Interviewer: The target is the bacterial enamine deaminase RidA: MYTLLKTTPPLLLAALLLATAAHAGEYRKVVNPDHLSDTTQYGYSQGTIVMPGARTIYVAGQIGISDTGPNDFQSQVDRSFENLAAVLVAANSRPTNVVKITLLVKGMDEEKLAYLVKKRRAFFGSEPPASTLIPVPELALPTINFEIDAIAIVTE

The starting design is this minibinder: MKKSITSRVKNGNTTFVWILRKVDDKIQFDYVLLFKDENDDEYVYEGSEPFSDLESILEVVEKVLGENEELLEDVKKAIKEAWEELMKN

Predicted complex (target, then binder):
Amino acid sequence: MYTLLKTTPPLLLAALLLATAAHAGEYRKVVNPDHLSDTTQYGYSQGTIVMPGARTIYVAGQIGISDTGPNDFQSQVDRSFENLAAVLVAANSRPTNVVKITLLVKGMDEEKLAYLVKKRRAFFGSEPPASTLIPVPELALPTINFEIDAIAIVTE
Amino acid sequence: MKKSITSRVKNGNTTFVWILRKVDDKIQFDYVLLFKDENDDEYVYEGSEPFSDLESILEVVEKVLGENEELLEDVKKAIKEAWEELMKN
Repeated sequence: MYTLLKTTPPLLLAALLLATAAHAGEYRKVVNPDHLSDTTQYGYSQGTIVMPGARTIYVAGQIGISDTGPNDFQSQVDRSFENLAAVLVAANSRPTNVVKITLLVKGMDEEKLAYLVKKRRAFFGSEPPASTLIPVPELALPTINFEIDAIAIVTE
Repeated sequence: MKKSITSRVKNGNTTFVWILRKVDDKIQFDYVLLFKDENDDEYVYEGSEPFSDLESILEVVEKVLGENEELLEDVKKAIKEAWEELMKN
């Protein structure tokens, strides 16, 4: 499988991503009851369940402020997710192994929500984690507009 | 005893996060690629390569990052250095 990555077409990348998702599926299942709203269109599931044999990482809140800017909401979100990816990779985990996220948002509005929906859908794919989004009056510093933490499995 | 080396390399609209991890006598290579296209749409890919030799890892990196020549060369250099460090006993 892995030596077949000699090309860069999107189809071959998609095939590799599907194989990775299948490995996560052994230890992680999404729970979306038919009688509840379909939240996967918004980038999260109603629940996740973890099967025996997986280890767990608890990812601390990731923020995206930068000394070199920009520090608008979207830039902070983008860097927060890049930082989340870095912690997941360092722990031998990946976006499709995340089972729960919490998003903390200062100054919540419809435009911010739309951006976060787009972000969650891109980052987590078709079987997204459970999610709680919390509008907050302040974060640890007044310049911080967004924070995300996560719980993920490690399938090693 | 160093069992893993991870790094992040970013250039323009592309971020590549990776880890090489020594598992017994093998190296596991995992990565996440994040990029935005010209319409600001974001794409996220992930991959895992157990039992890779260095050449196989570099082939994956070439396929994933092939059109971003500057980032590709930086990542290949970093991965080669990490491989050499992990294979040191």

Where do they meet?

Designer: The binder lays a four-stranded sheet across target helices around E82, V89 and F123 and the loop holding N92 and R94. The structures are computed, so every effect on binding is a prediction, not a measurement. Each step is compared with the template, the best design so far.

Interviewer: Assume I19V and D30E are introduced. Is binding predicted to drop?

Designer: No, it's predicted to stay level. On strand 2, the shorter V19 keeps target V89 but loses A90. On strand 3, E30 forms a salt bridge with target R94 but sits near the like-charged E156. Gains and losses may cancel, and neither substitution is kept.

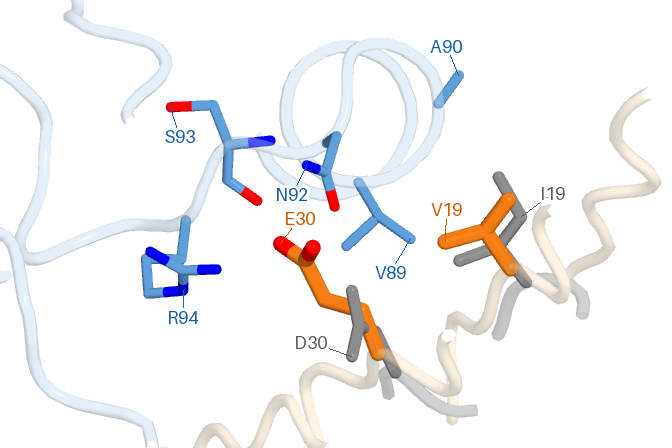
D30E and I19V near target V89, A90, N92 and R94, with old side chains gray, new ones orange and target residues blue. Each close-up shows one of several predicted models, with close polar atoms joined by dashes; some don't hold up in repeat predictions, and the text doesn't count them.

Interviewer: I'm worried E49M with S56K might wreck binding. Should I be?

Designer: No, the pair seems to leave predicted binding alone. Neither position, on strand 4 and helix 1 respectively, has a lasting target contact before or after. The template stays.

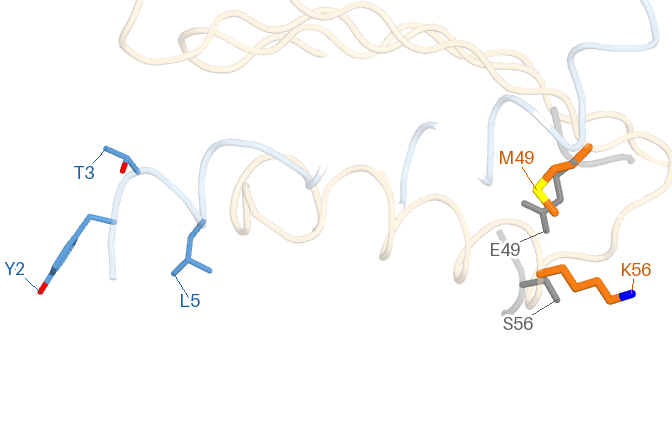
E49M and S56K, with target Y2, T3 and L5.

Interviewer: Would D30V, V44L and E46L leave the binder binding any differently?

Designer: Yes, far more weakly, by prediction, so they are dropped. No reliable bound arrangement emerges. On strand 4, V44 originally rests against target A122 and F123, while E46 hydrogen-bonds to target T96. Leucine's side chain cannot make such bonds, a plausible cost, but no substitution is isolated.

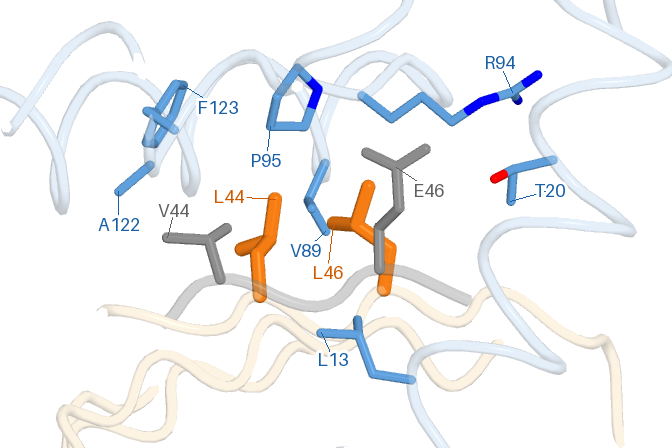
E46L and V44L, with target R94, P95, A122 and F123.

Interviewer: Does S48M make this a better binder?

Designer: No, it's no different in the prediction. Serine on strand 4 only grazes target T20 and R94. Methionine lies against R94, but that apparently adds little, and serine stays.

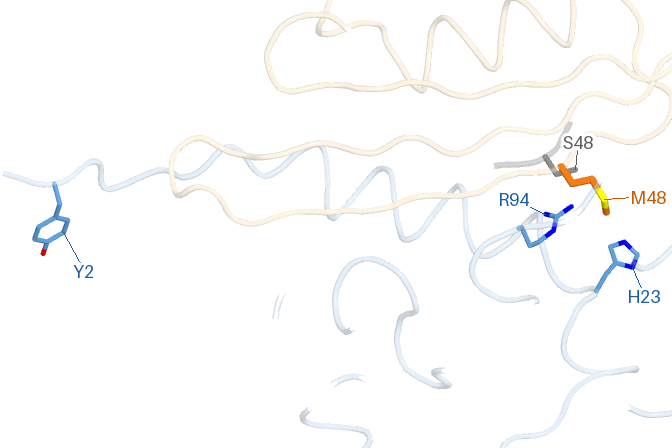
S48M, with target Y2, H23 and R94.

Interviewer: If you tried Y45H, what would you anticipate?

Designer: Essentially no change in predicted binding. The strand 4 tyrosine leans on target L13 and L17, whereas histidine only brushes L17. That packing may be dispensable, or offset by new contacts as the binder shifts. The template is unchanged.

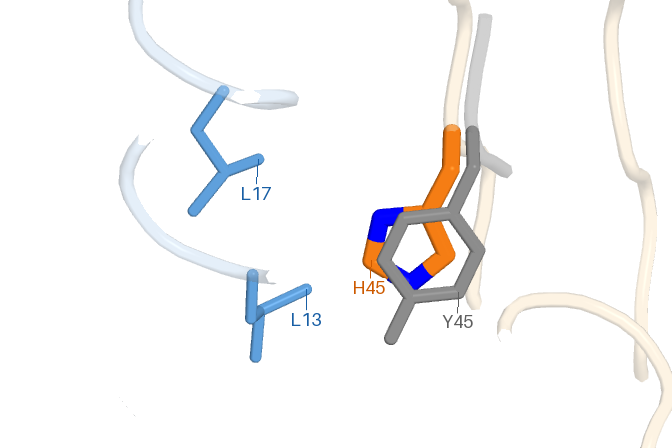
Y45H, with target L13 and L17.

Interviewer: Does D30V alone improve binding?

Designer: Yes, it's predicted to, and it enters the template. Aspartate hardly reaches target V89, N92 and R94, while valine settles against N92. The binder shifts, so its E46 gains a salt bridge with target R94 and its S48 packs there too, though its R21 loses a hydrogen bond to N92. A small, uncharged side chain may seat the sheet better. This also points to the leucines as the trouble in the earlier trio.

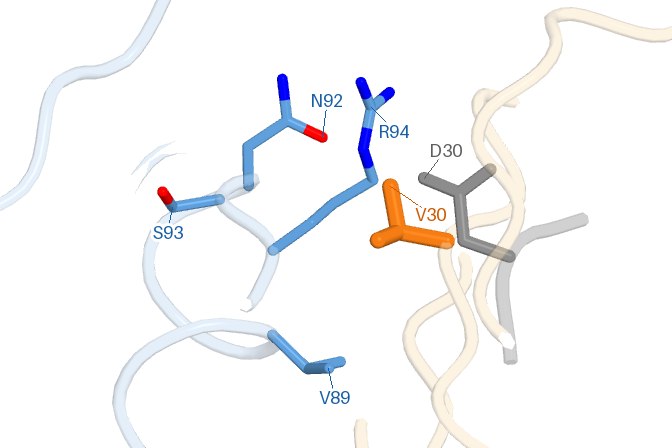
D30V, with target V89, N92, S93 and R94.

Interviewer: Assume Y31W, L34K and S48N go in. Is binding predicted to drop?

Designer: Yes, steeply, with no dependable complex, so the template stands. Beforehand, Y31 skims target V89, S48 meets R94, and L34 on strand 3 packs against F123. Putting lysine's charge against that aromatic ring could be costly, though the other substitutions may contribute.

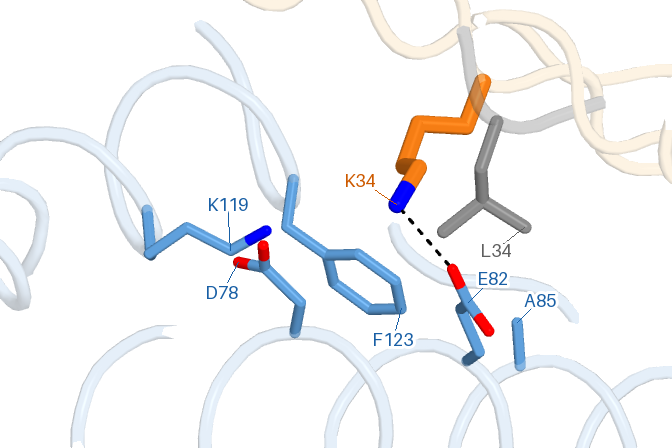
L34K, with target D78, E82, A85, K119 and F123.

Interviewer: I'm worried about V44T. Should I be?

Designer: No, predicted binding holds steady. Threonine is about valine's size and keeps the contact with target F123, while trading packing on A122 for a hydrogen bond to its backbone. The exchange looks even, and the template keeps valine.

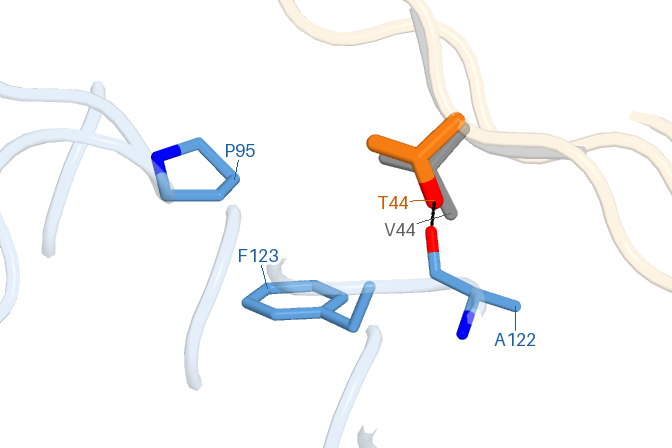
V44T, with target P95, A122 and F123.

Interviewer: Would L34K with E42K bind any differently from the template?

Designer: Yes, much more weakly in the model, which finds no convincing fit. Besides replacing the leucine against target F123, this turns strand 4's salt bridge partner for target K119 into a like charge. L34K is common to two large declines, making it suspect, though it never appears alone. Both are discarded.

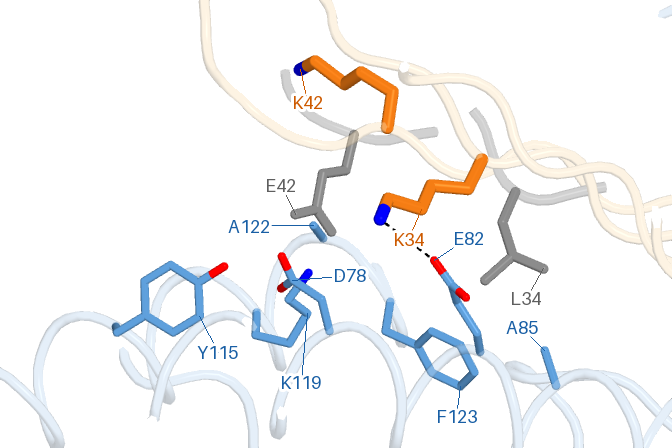
L34K and E42K, with target D78, E82, K119 and F123.

Interviewer: Do T15I and V32F make a better binder?

Designer: No, a far worse one by prediction, and its placement is uncertain. T15 on strand 2 hydrogen-bonds to target E82, which isoleucine's side chain cannot do. V32 on strand 3 nestles among target A85, V89 and P95, where phenylalanine may be too bulky. Either could be responsible, and neither is kept.

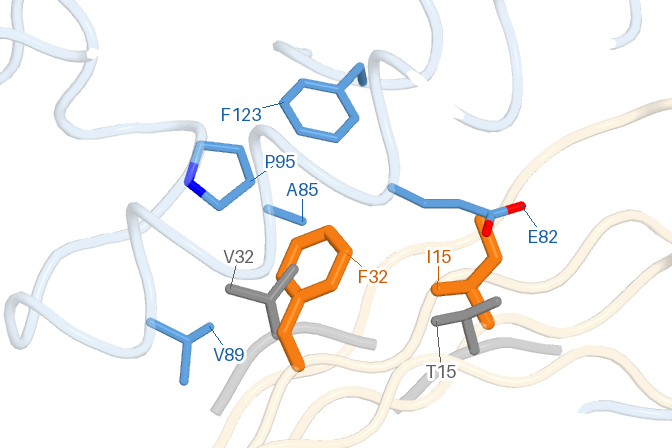
V32F and T15I, with target E82, A85, V89 and P95.

Interviewer: What would you anticipate from V17I?

Designer: Much the same predicted binding. Valine on strand 2 covers target A86 and V89. Isoleucine also reaches A85, but binder R21 loses its packing on target N92. The extra carbon seems merely tolerated, so valine stays.

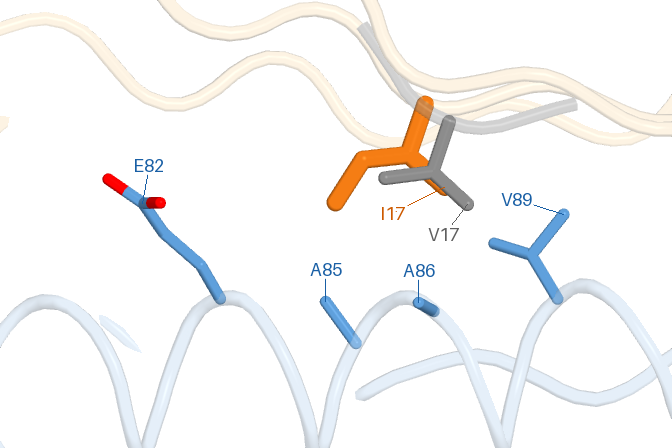
V17I, with target E82, A85, A86 and V89.

Interviewer: Does E67K improve binding?

Designer: No, it's predicted to be roughly neutral. This loop glutamate scarcely meets target L5 and T8, and lysine makes no consistent contact. Charge probably matters little here, and the template stands.

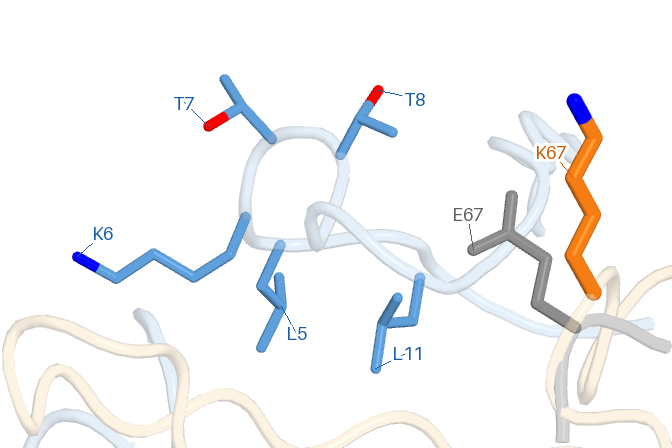
E67K, with target L5, K6, T7 and T8.

Interviewer: Assume T15N, Y45F and E46I are introduced. Is binding predicted to drop?

Designer: Yes, sharply, so none is retained. N15 preserves the hydrogen bond to target E82, and F45 still touches target L13, swapping L17 for L5. I46 packs against target R94 and P95 but forfeits the salt bridge to R94 and the hydrogen bonds to T96. That looks the likeliest cause, and it fits the E46L result, though neither is isolated.

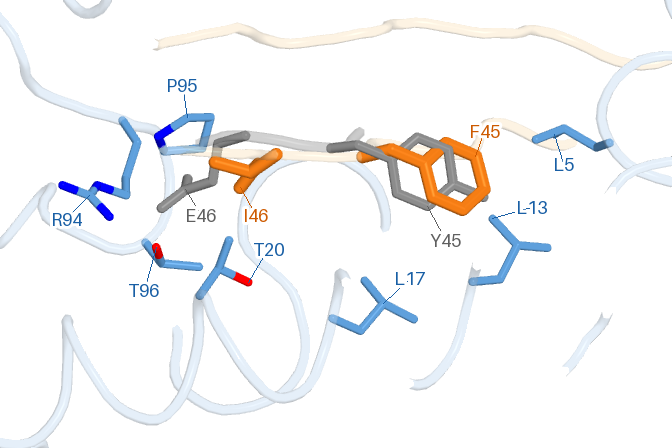
E46I and Y45F, with target L5, L13, R94, P95 and T96.

Interviewer: I'm worried I19K with E42P might wreck binding. Should I be?

Designer: No, the prediction is stronger binding, and both join the template. Like isoleucine, lysine lies along target V89 and A90, but it adds hydrogen bonds to N92 and the A90 backbone. Proline gives up the salt bridge with target K119, yet removes a negative charge near D78 and packs on K118 as well as K119 and A122. Binder D41 gains a salt bridge with target K118, while binder D40 and K36 lose hydrogen bonds. Either substitution could drive the gain.

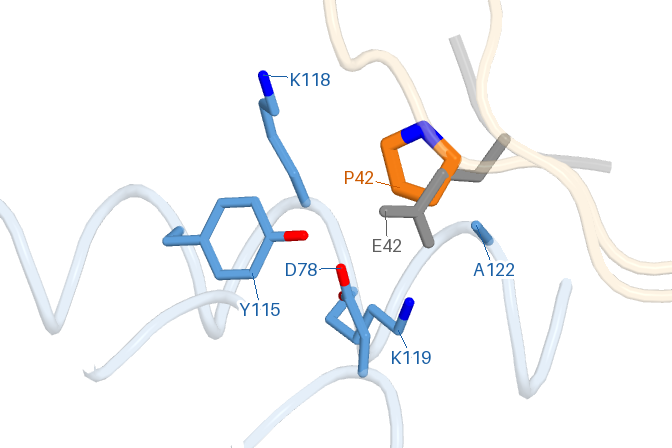
E42P, with target D78, Y115, K118, K119 and A122.

Interviewer: Would Y43S, V44T and L65A bind any differently?

Designer: Yes, more strongly in the model, and all are carried forward. T44 again hydrogen-bonds to the backbone of target A122 and touches F123. Position 43 just grazes A122 either way, and position 65, on helix 1, stays clear of the target. Elsewhere, binder V17, V30 and L34 gain packing on target A85, R94 and F81, respectively. Since V44T alone is neutral on an earlier template, the direct contacts don't explain this; the smaller side chains may let the sheet settle.

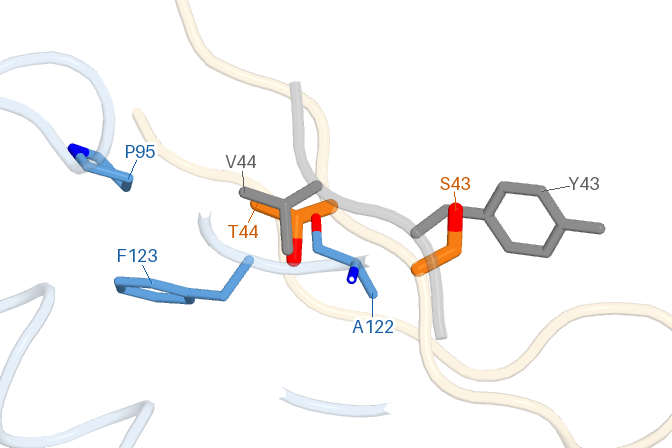
V44T and Y43S, with target P95, A122 and F123.

Interviewer: Do T44Q and K63G make a better binder?

Designer: No, a worse one, as predicted binding goes. Glutamine packs on target A122 and F123, but its hydrogen bond goes to the backbone of F123 instead of A122. Binder V30 and L34 lose their packing on target R94 and F81. Position 63 has no stable target contact either way, but glycine could loosen helix 1, so the cause is unresolved. The template stays.

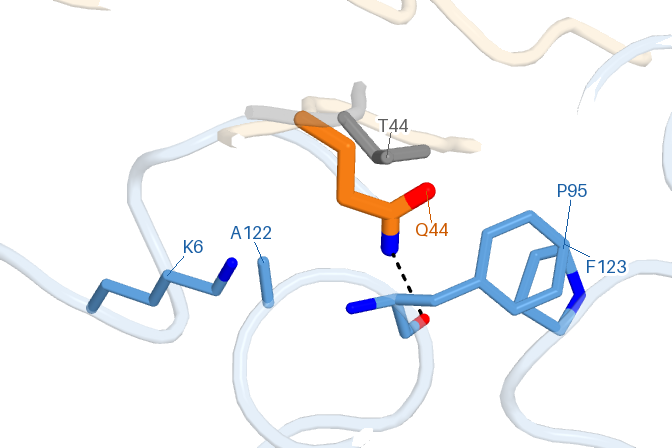
T44Q, with target K6, P95, A122 and F123.

Interviewer: Which design comes out best overall?

Designer: The one carrying I19K, D30V, E42P, Y43S, V44T and L65A, with a confidently modelled interface and far better predicted binding than the start: MKKSITSRVKNGNTTFVWKLRKVDDKIQFVYVLLFKDENDDPSTYEGSEPFSDLESILEVVEKVAGENEELLEDVKKAIKEAWEELMKN

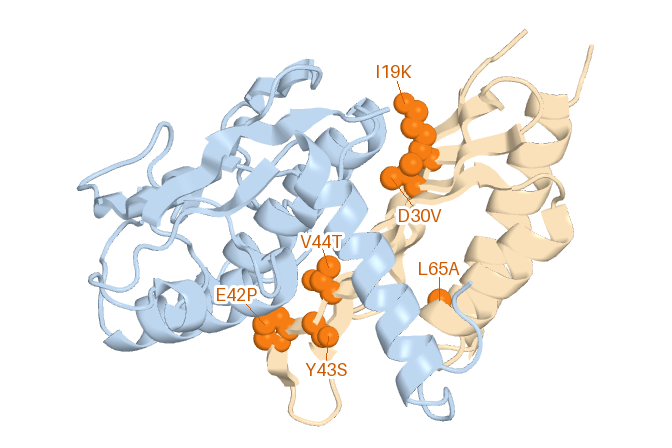
The final complex, with the target pale blue, the binder pale orange and side chains that differ from the start as orange spheres.

Interviewer: So what does this target want from a binder?

Designer: The predictions favor a compact hydrophobic center: binder V17, V30, V32 and L34 over target F81, A85, A86, V89, P95 and F123, with valine or threonine at binder position 44. Around it they favor matched polar groups. Binder R8, K10 and T15 meet target E82, and binder K36 meets D78. Binder K19 and R21 hydrogen-bond to target N92, while binder D41 and P42 sit against K118. Binder E46 bridges to target R94 and hydrogen-bonds to T96.

They argue against a hydrophobic residue at binder position 46, lysine at 34, and bulkier side chains at 32 or 44, although each of those warnings rests on combined substitutions.